Minibinder variants against a Bacillota NUDIX hydrolase

The starting design was a 74-residue minibinder that lay with its third strand paired to a strand of its target, a NUDIX family hydrolase from Bacillota. All structures and outcomes described here were computed, and none was measured in an experiment.

Target sequence: MAHTETTLNSQTIFSGRIIEVKKDDIQLENGKKSIREVVVHHGGVCVAAIDQEDRLLLVRQFRYPYGKELLELPAGKIELGEDPRECGIRELQEECGCTADRFEKLAQLYPTPAYCTEVIHIYRASGLHESVQKLDDGEFLDVLRIPFAQAVQMVMDGEISDAKTQIGILKLHLLRQAEGK

Starting design: SSDDEEDSVDLYVGGFREPFRPNSQGIAFRDKGKSYYVLRLGPREVAFKTIQGETLKTMPLKDLQAFVDDFMAQ

Backbone model:
């Protein structure tokens, strides 16, 4: 039998632009009661895009919760009703000014399953073409092109800390090895 | 065209070519186990930075190759 927890009562304690926070009373499978604090987030996408010089596109942007810039795959939030693949294509163009001939699912990630509903869809992209960058008002970032082998080494050496970016780089690396790249 | 040759350079790092085009805001390279990047501040102005974001030097694009050669030689 699968392990389960049953919701007894659910209370929204904060409802913001990006997240909703719930405090749920639950019953464990042994009958004991407990509390679950849940952050509701609609999820996002990120894109591991490789150019014709075998360089990975990363963005460097300020992450307010950590009070510093992080180096990340181009990424964005899924808008209500938006297909994740179309979101990834849109975000690559908006953040990096690129379109891609190939755009394929790479992974699905639960970054924080203990308390957050966020799912991150990771795509790989290639056959890049120049387009127009269109950052949102109030959005500031730098786009870096990093030799793919260097990006892998940066993950291994701790120079890249963002979880979705590490997974995207490492999984793409393993897939490329299997493909003879 | 908007792809003026003066706005583009092939940066050579350890004998390997790293194209730095106007459409590339930054490029990265590695030296002695540490990563660095060059960030474009304007059409012909760049910053050489640690991967943590510290600016080590700002310079004209035309001076970039000589700076990198000297940096790598240390």
């Amino acid at each position: 039998m699968a392990h389960t927890e049953t919701t007894l009562n659910s209370q929204t304690i904060f409802s913001g632009r990006i997240i909703e926070v719930k405090k749920d009373d639950i019953q464990l499978e042994n009958g004991k009661k407990s509390i679950r604090e849940v952050v509701v987030h609609h999820g996002g996408v990120c894109v591991a895009a490789i150019d014709q010089e075998d360089r990975l596109l990363l963005v460097r942007q300020f992450r307010y919760p950590y009070g510093k810039e992080l180096l990340e795959l181009p990424a964005g939030k899924i808008e209500l009703g938006e297909d994740p693949r179309e979101c990834g294509i849109r975000e690559l163009q908006e953040e990096c000014g690129c379109t891609a001939d190939r755009f394929e699912k790479l992974a699905q990630l639960y970054p924080t399953p203990a308390y957050c509903t966020e799912v991150i869809h990771i795509y790989r992209a290639s056959g890049l073409h120049e387009s127009v960058q269109k950052l949102d008002d109030g959005e500031f970032l730098d786009v870096l092109r990093i030799p793919f082998a260097q990006a892998v080494q940066m993950v291994m050496d701790g120079e890249i800390s963002d979880a979705k970016t590490q997974i995207g780089i490492l999984k793409l690396h393993l897939l490329r090895q299997a493909e003879g790249k | 065209s908007s792809d003026d040759e003066e706005d583009s350079v092939d940066l050579y790092v350890g004998g390997f070519r790293e194209p730095f085009r106007p459409n590339s805001q930054g490029i990265a390279f590695r030296d002695k186990g540490k990563s660095y990047y060059v960030l474009r501040l304007g059409p012909r102005e760049v910053a050489f930075k640690t991967i943590q974001g510290e600016t080590l030097k700002t310079m004209p694009l035309k001076d970039l190759q000589a700076f990198v050669d000297d940096f790598m030689a240390q």

Binder G26 and A28 made the pairing, through backbone hydrogen bonds with target V143 and R145. Further along, binder R30 lay against the target helix at Q150 and Q153 and formed salt bridges with D157 and E159. From the binder's fourth strand, Y37 met target R60 and L144, and L39 met target D142. Binder I51, in a loop, rested against target L71, M154 and E159. Each trial was compared with the parent, meaning the best design up to that point.

Trial 1 made E18->L in the binder's second strand, and as a result predicted affinity increased greatly. The glutamate had only grazed target R55 and P147, whereas the leucine settled against P147, and binder F16 came into contact with target Q150. A nonpolar side chain probably suited the proline ring better, enough to outweigh losses elsewhere, including the hydrogen bond from binder S24 to target R145. This variant became the parent.

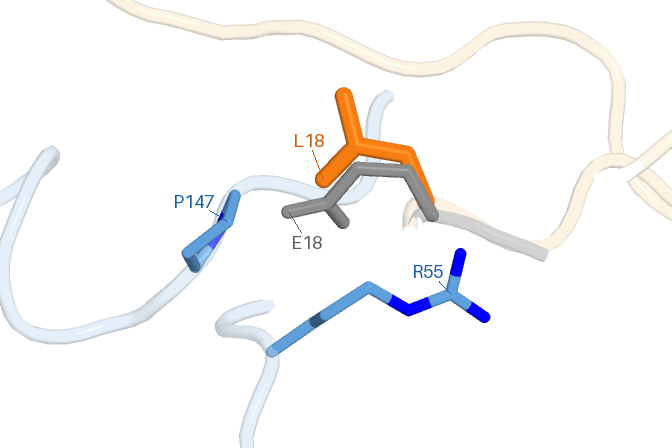
E18->L beside target R55 and P147, with the old side chain in gray, the new one in orange and target residues in blue. Dashes in these pictures mark polar contacts in a single prediction; the discussion ignores those that don't recur across predictions.

As for R30->L, in the third strand, the binder in trial 2 was predicted to end up binding far worse. Leucine kept the backbone hydrogen bond to target Q150 and still lay against Q150 and Q153, but it could not form the salt bridges with D157 and E159. Losing that charge pairing was the likely cost, and the parent was kept.

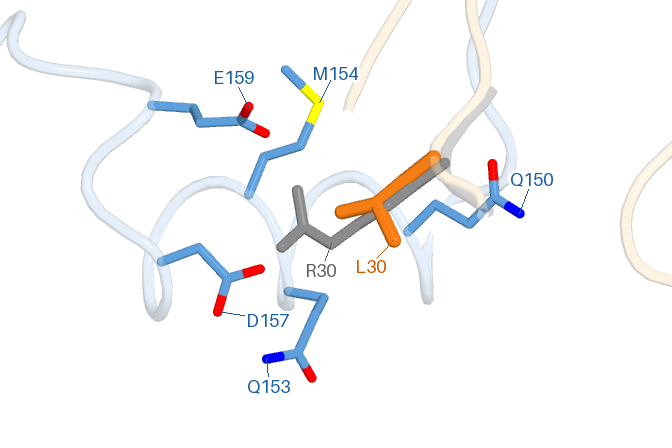
R30->L with target Q150, Q153, M154, D157 and E159.

According to the model, F29->Y in trial 3 likely had no effect on binding. Either ring at this third-strand position only skimmed target I146 and Q150, so the added hydroxyl apparently had little to engage. Binder S35 lost contact with target M154 at no evident cost. The mutation was not carried forward.

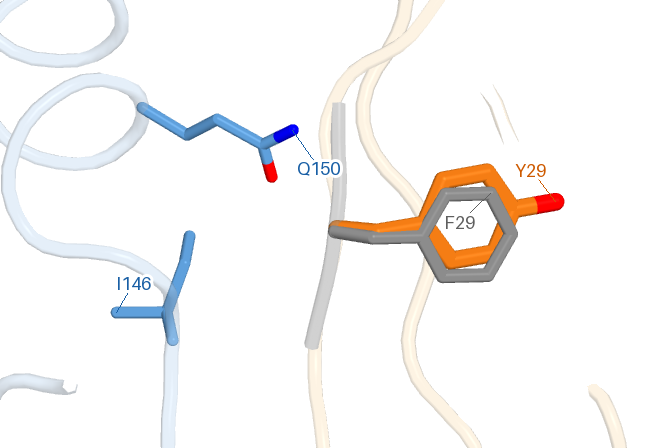
F29->Y with target I146 and Q150.

The F16->Y variant of trial 4 was built from the parent and was predicted to be the stronger binder. In the second strand, tyrosine lay against target P147 and Q150 just as phenylalanine had, while binder S35 lost contact with target M154. These contacts did not explain the gain. The variant became the new parent.

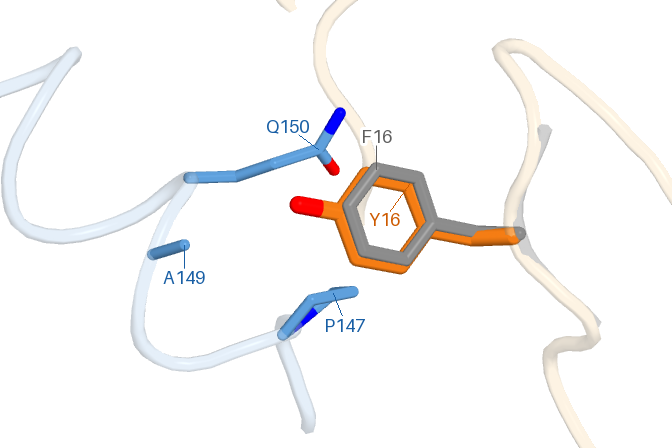
F16->Y with target P147, A149 and Q150.

With D31->I in trial 5, predicted affinity held. Neither residue at this third-strand position made lasting contact with the target. Binder S35 picked up contact with target M154 and a backbone hydrogen bond to E159, without apparent benefit, and the parent stayed.

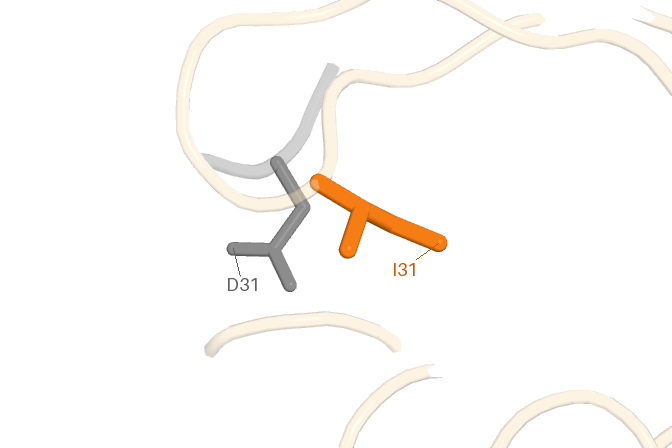
D31->I, with no target residue near enough to be drawn.

Trial 6 tried R30->I, and the binder ended up far worse in predicted binding. The parent's arginine had reached across target Q150, Q153 and M154 to pair with D157 and E159. The variant could not be placed reliably on the target, so its contacts were unknown, though removal of the positive charge was a plausible cause. Arginine was retained.

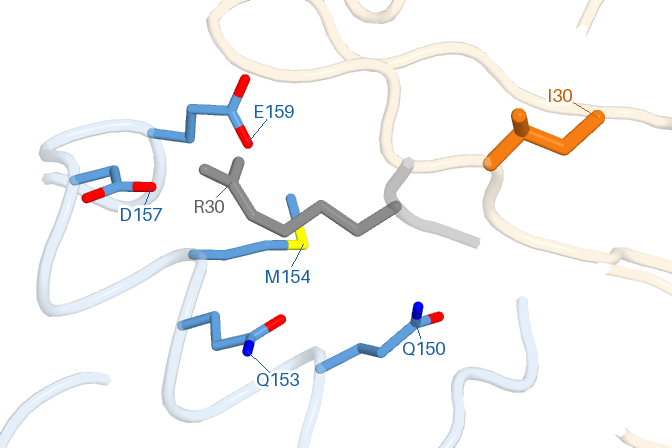
R30->I laid onto the parent's pose, with target Q150, Q153, M154, D157 and E159.

From what the model said, D7->N in trial 7 likely left binding unchanged. The position lay in the binder's first helix, where neither aspartate nor asparagine consistently touched the target. The mutation was set aside.

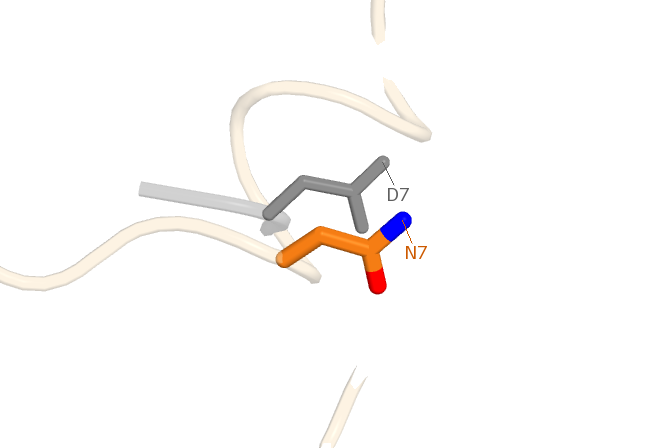
D7->N, with no target residue close enough to show.

Built from the parent in trial 8, the Y16->R variant was predicted to be much the weaker binder. Arginine still touched target P147 but no longer Q150. Its neighbours suffered too: binder R17 lost a salt bridge with target E53, and binder L18 came away from P147. A new backbone hydrogen bond from binder F29 to target Q150 did not compensate. An aromatic ring here may have helped seat the whole second strand, and tyrosine stayed.

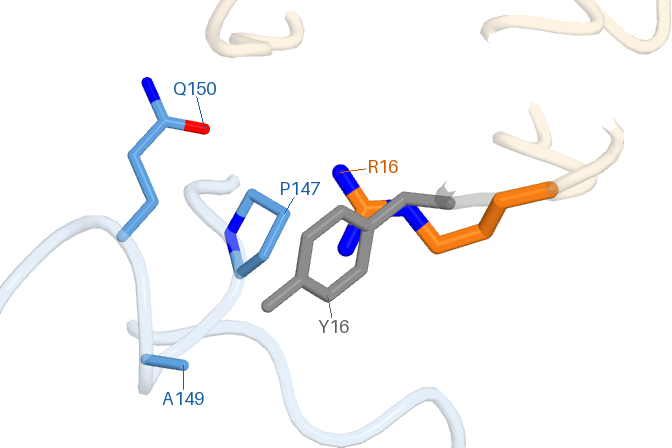
Y16->R with target P147, A149 and Q150.

As a result of R30->Y in trial 9, computed affinity decreased. Tyrosine covered target Q150, Q153, M154, D157 and E159 and hydrogen bonded to D157, but the salt bridges were gone. Its reach and polar tip may explain why it cost less than leucine or isoleucine, while still falling short of a positive charge beside these acidic residues. The parent was unchanged.

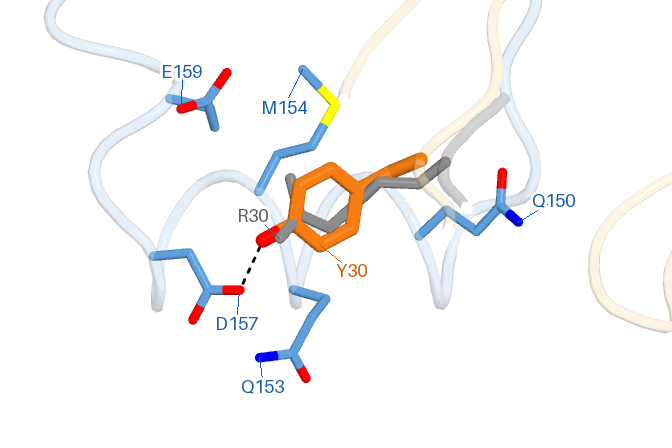
R30->Y with target Q150, Q153, M154, D157 and E159.

As for S24->I in trial 10, the binder was predicted to bind far better. In the loop before the third strand, the parent's serine had no stable contact with the target, while isoleucine lay against target R145. Arginine has a nonpolar stem beneath its charged tip, and covering it may have been worth more than the hydrogen bond lost between binder N23 and target E130. This variant became the parent.

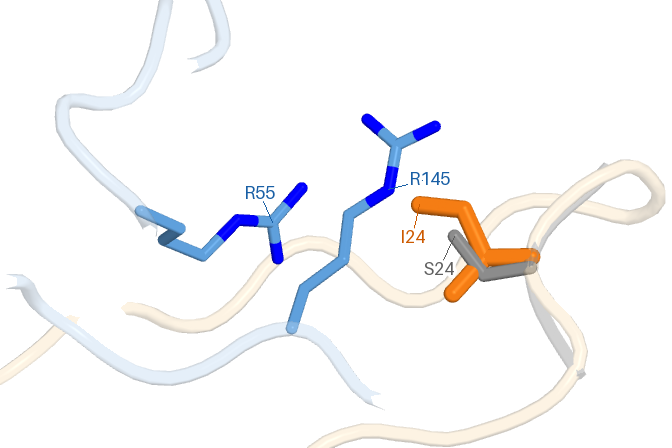
S24->I with target R55 and R145.

The model indicated that A28->M in trial 11 likely made no difference to binding. The alanine side chain had touched only target I146, while methionine also reached L71, L144 and M154 and preserved the backbone pairing with R145. There seemed to be room for a flexible nonpolar chain, but the extra contact brought no predicted gain, and alanine was kept.

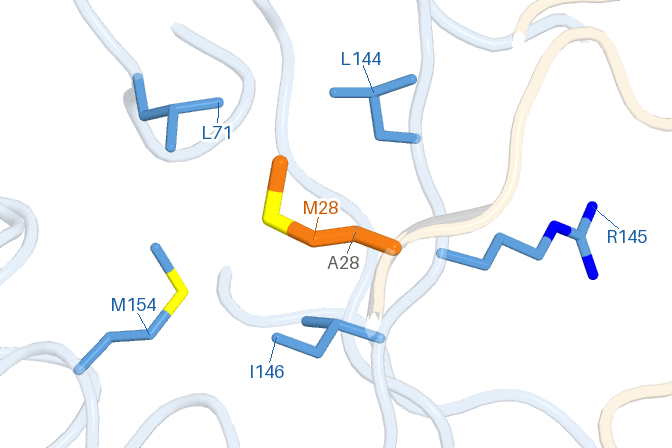
A28->M with target L71, L144, R145, I146 and M154.

Trial 12 built R30->L on the parent that now carried I24, and it was predicted to be a far weaker binder. Of the arginine's contacts along the target helix, leucine kept only a touch on Q150, and the salt bridges with D157 and E159 disappeared. The improved loop apparently could not stand in for them, and the mutation was dropped.

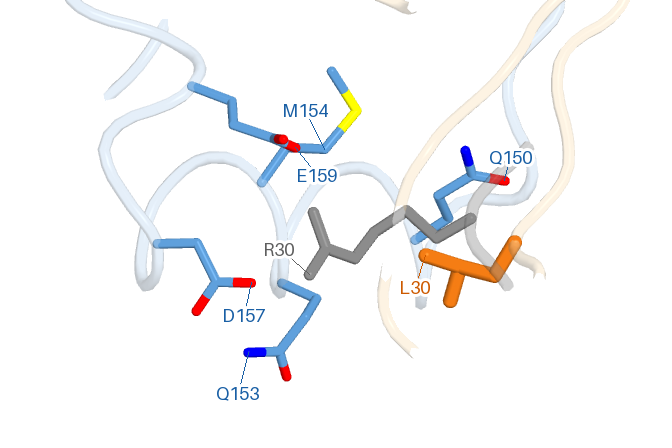
R30->L with target Q150, Q153, M154, D157 and E159.

When trial 13 put D31->I into that same parent, modelled affinity held steady. The position again stayed clear of the target. Binder S35 gained the same contacts as in trial 5, and binder R30 lost touch with target M154, with no evident net effect. The parent remained.

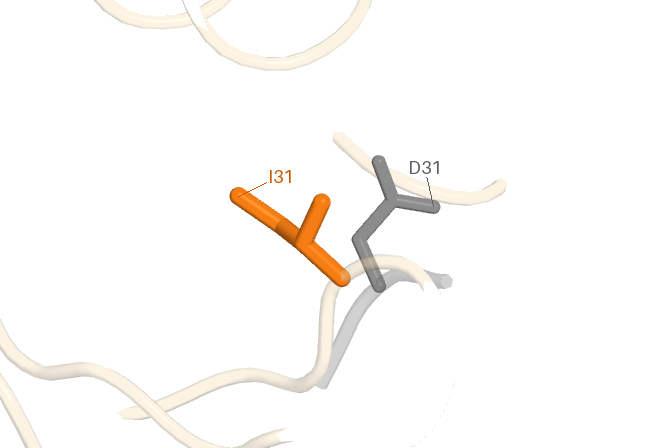
D31->I, with no target residue within drawing range.

After I24->A in trial 14, the binder was expected to bind far worse. Alanine gave up the contact with target R145 and found no other, although binder N23 regained its hydrogen bond to target E130. Since both serine and alanine fared much worse than isoleucine, the position probably needed enough bulk to cover R145, and being nonpolar was not sufficient. Isoleucine stayed.

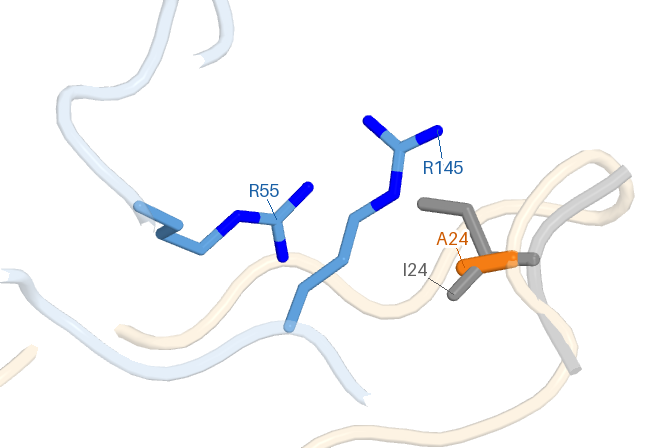
I24->A with target R55 and R145.

By the model's account, A28->W in trial 15 likely diminished binding sharply. Like methionine, tryptophan extended beyond target I146 to L71, L144 and M154 and kept the backbone pairing. This time, however, binder I51 lost its contacts with L71 and M154. The large, rigid ring probably crowded out a residue that methionine had left in place. The mutation was not kept.

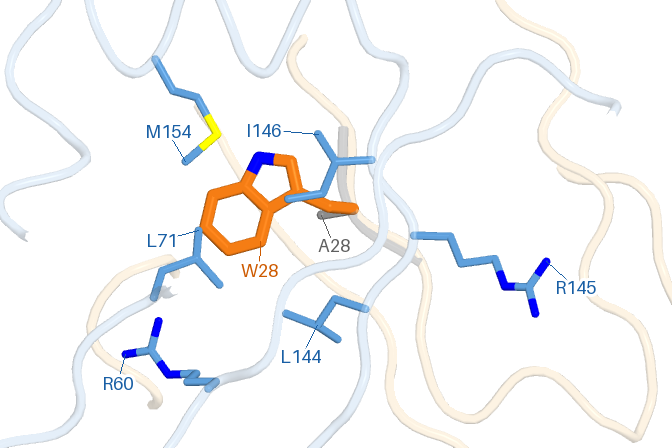
A28->W with target R60, L71, L144, R145, I146 and M154.

The L39->M variant, made from the parent in trial 16, was predicted to be neither stronger nor weaker. Both side chains leaned on target D142 from the fourth strand, as might be expected of nonpolar residues of similar size. Leucine was retained.

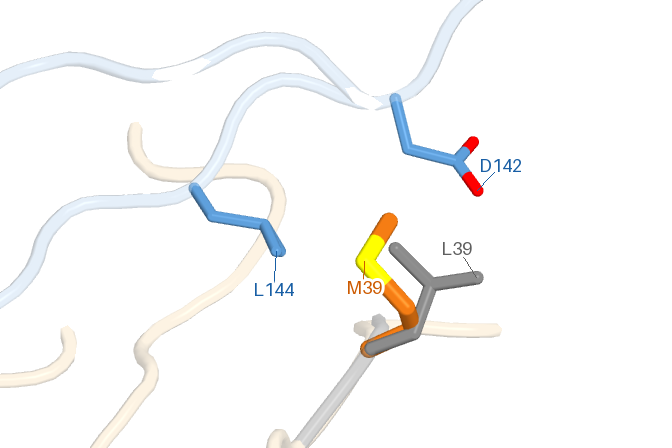
L39->M with target D142 and L144.

Following F29->L in trial 17, predicted affinity fell. Phenylalanine had only brushed target I146 and Q150, whereas the leucine backbone hydrogen bonded to Q150, and binder S35 gained contacts too. However, binder Y16 lost target P147 and Q150, and binder L18 lost P147. Because tyrosine had been tolerated here, an aromatic ring may have served to hold the second strand in position. The parent stood.

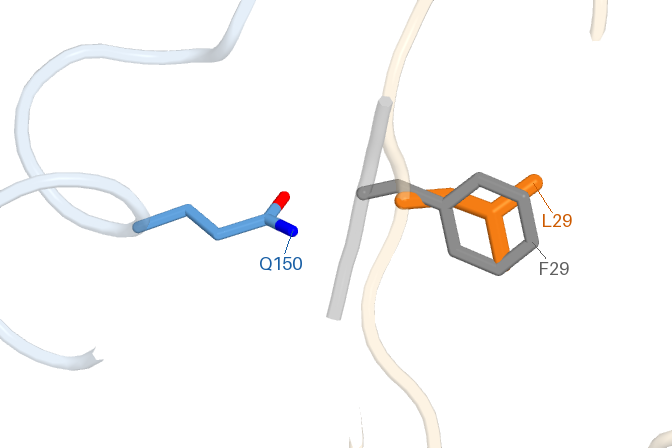
F29->L with target Q150.

As for P19->N in trial 18, the binder was predicted to bind about as well as before. Asparagine kept this second-strand position's backbone hydrogen bond to target R55 but lost the proline's contact with E53. Binder R21 gained a salt bridge with target E130 while drawing near the like charges of R55 and R145, and binder I51 left target L71. These changes may have cancelled out, and the mutation was not carried forward.

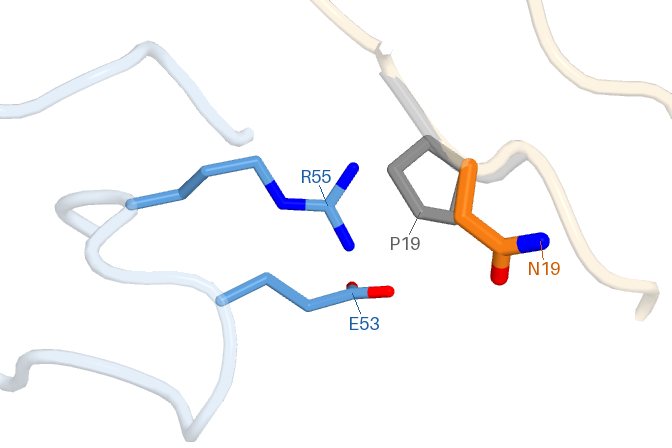
P19->N with target E53 and R55.

The best design overall was the variant from trial 10, carrying F16->Y + E18->L + S24->I. It was predicted to bind far better than the start, and its interface was modelled with confidence.

Final design: SSDDEEDSVDLYVGGYRLPFRPNIQGIAFRDKGKSYYVLRLGPREVAFKTIQGETLKTMPLKDLQAFVDDFMAQ

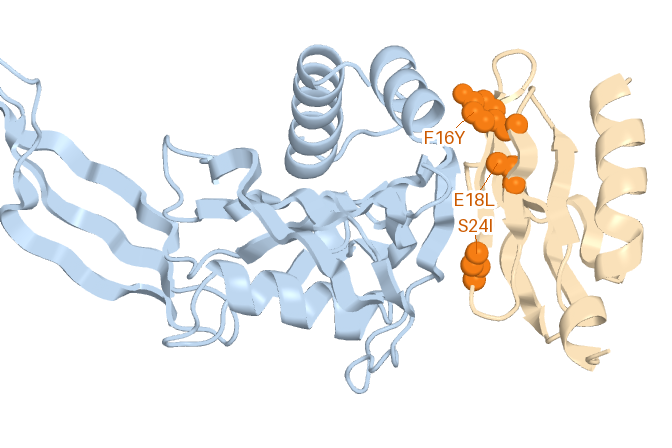
The whole final complex, with the target in pale blue, the binder in pale orange and the side chains that differ from the start as orange spheres.

Against this target, the predictions favored a binder that paired its backbone with target V143 and R145 and supported that pairing on either side. They preferred arginine at binder position 30, facing target D157 and E159, and a bulky nonpolar residue such as isoleucine at position 24, over target R145. Around target P147 and Q150, they favored leucine at binder position 18 and an aromatic ring at 16, with tyrosine ahead of phenylalanine. An aromatic ring was also preferred at binder position 29, despite little direct contact. Binder Y37 and I51 covered target R60, L71, L144 and M154, though neither was varied.

The substitutions tried at binder positions 7, 19, 31 and 39 made little predicted difference, and position 28 accepted alanine or methionine. The changes to avoid, by these predictions, were removing the charge at 30, shrinking 24, replacing the rings at 16 or 29 with nonaromatic side chains, and putting a residue as large as tryptophan at 28.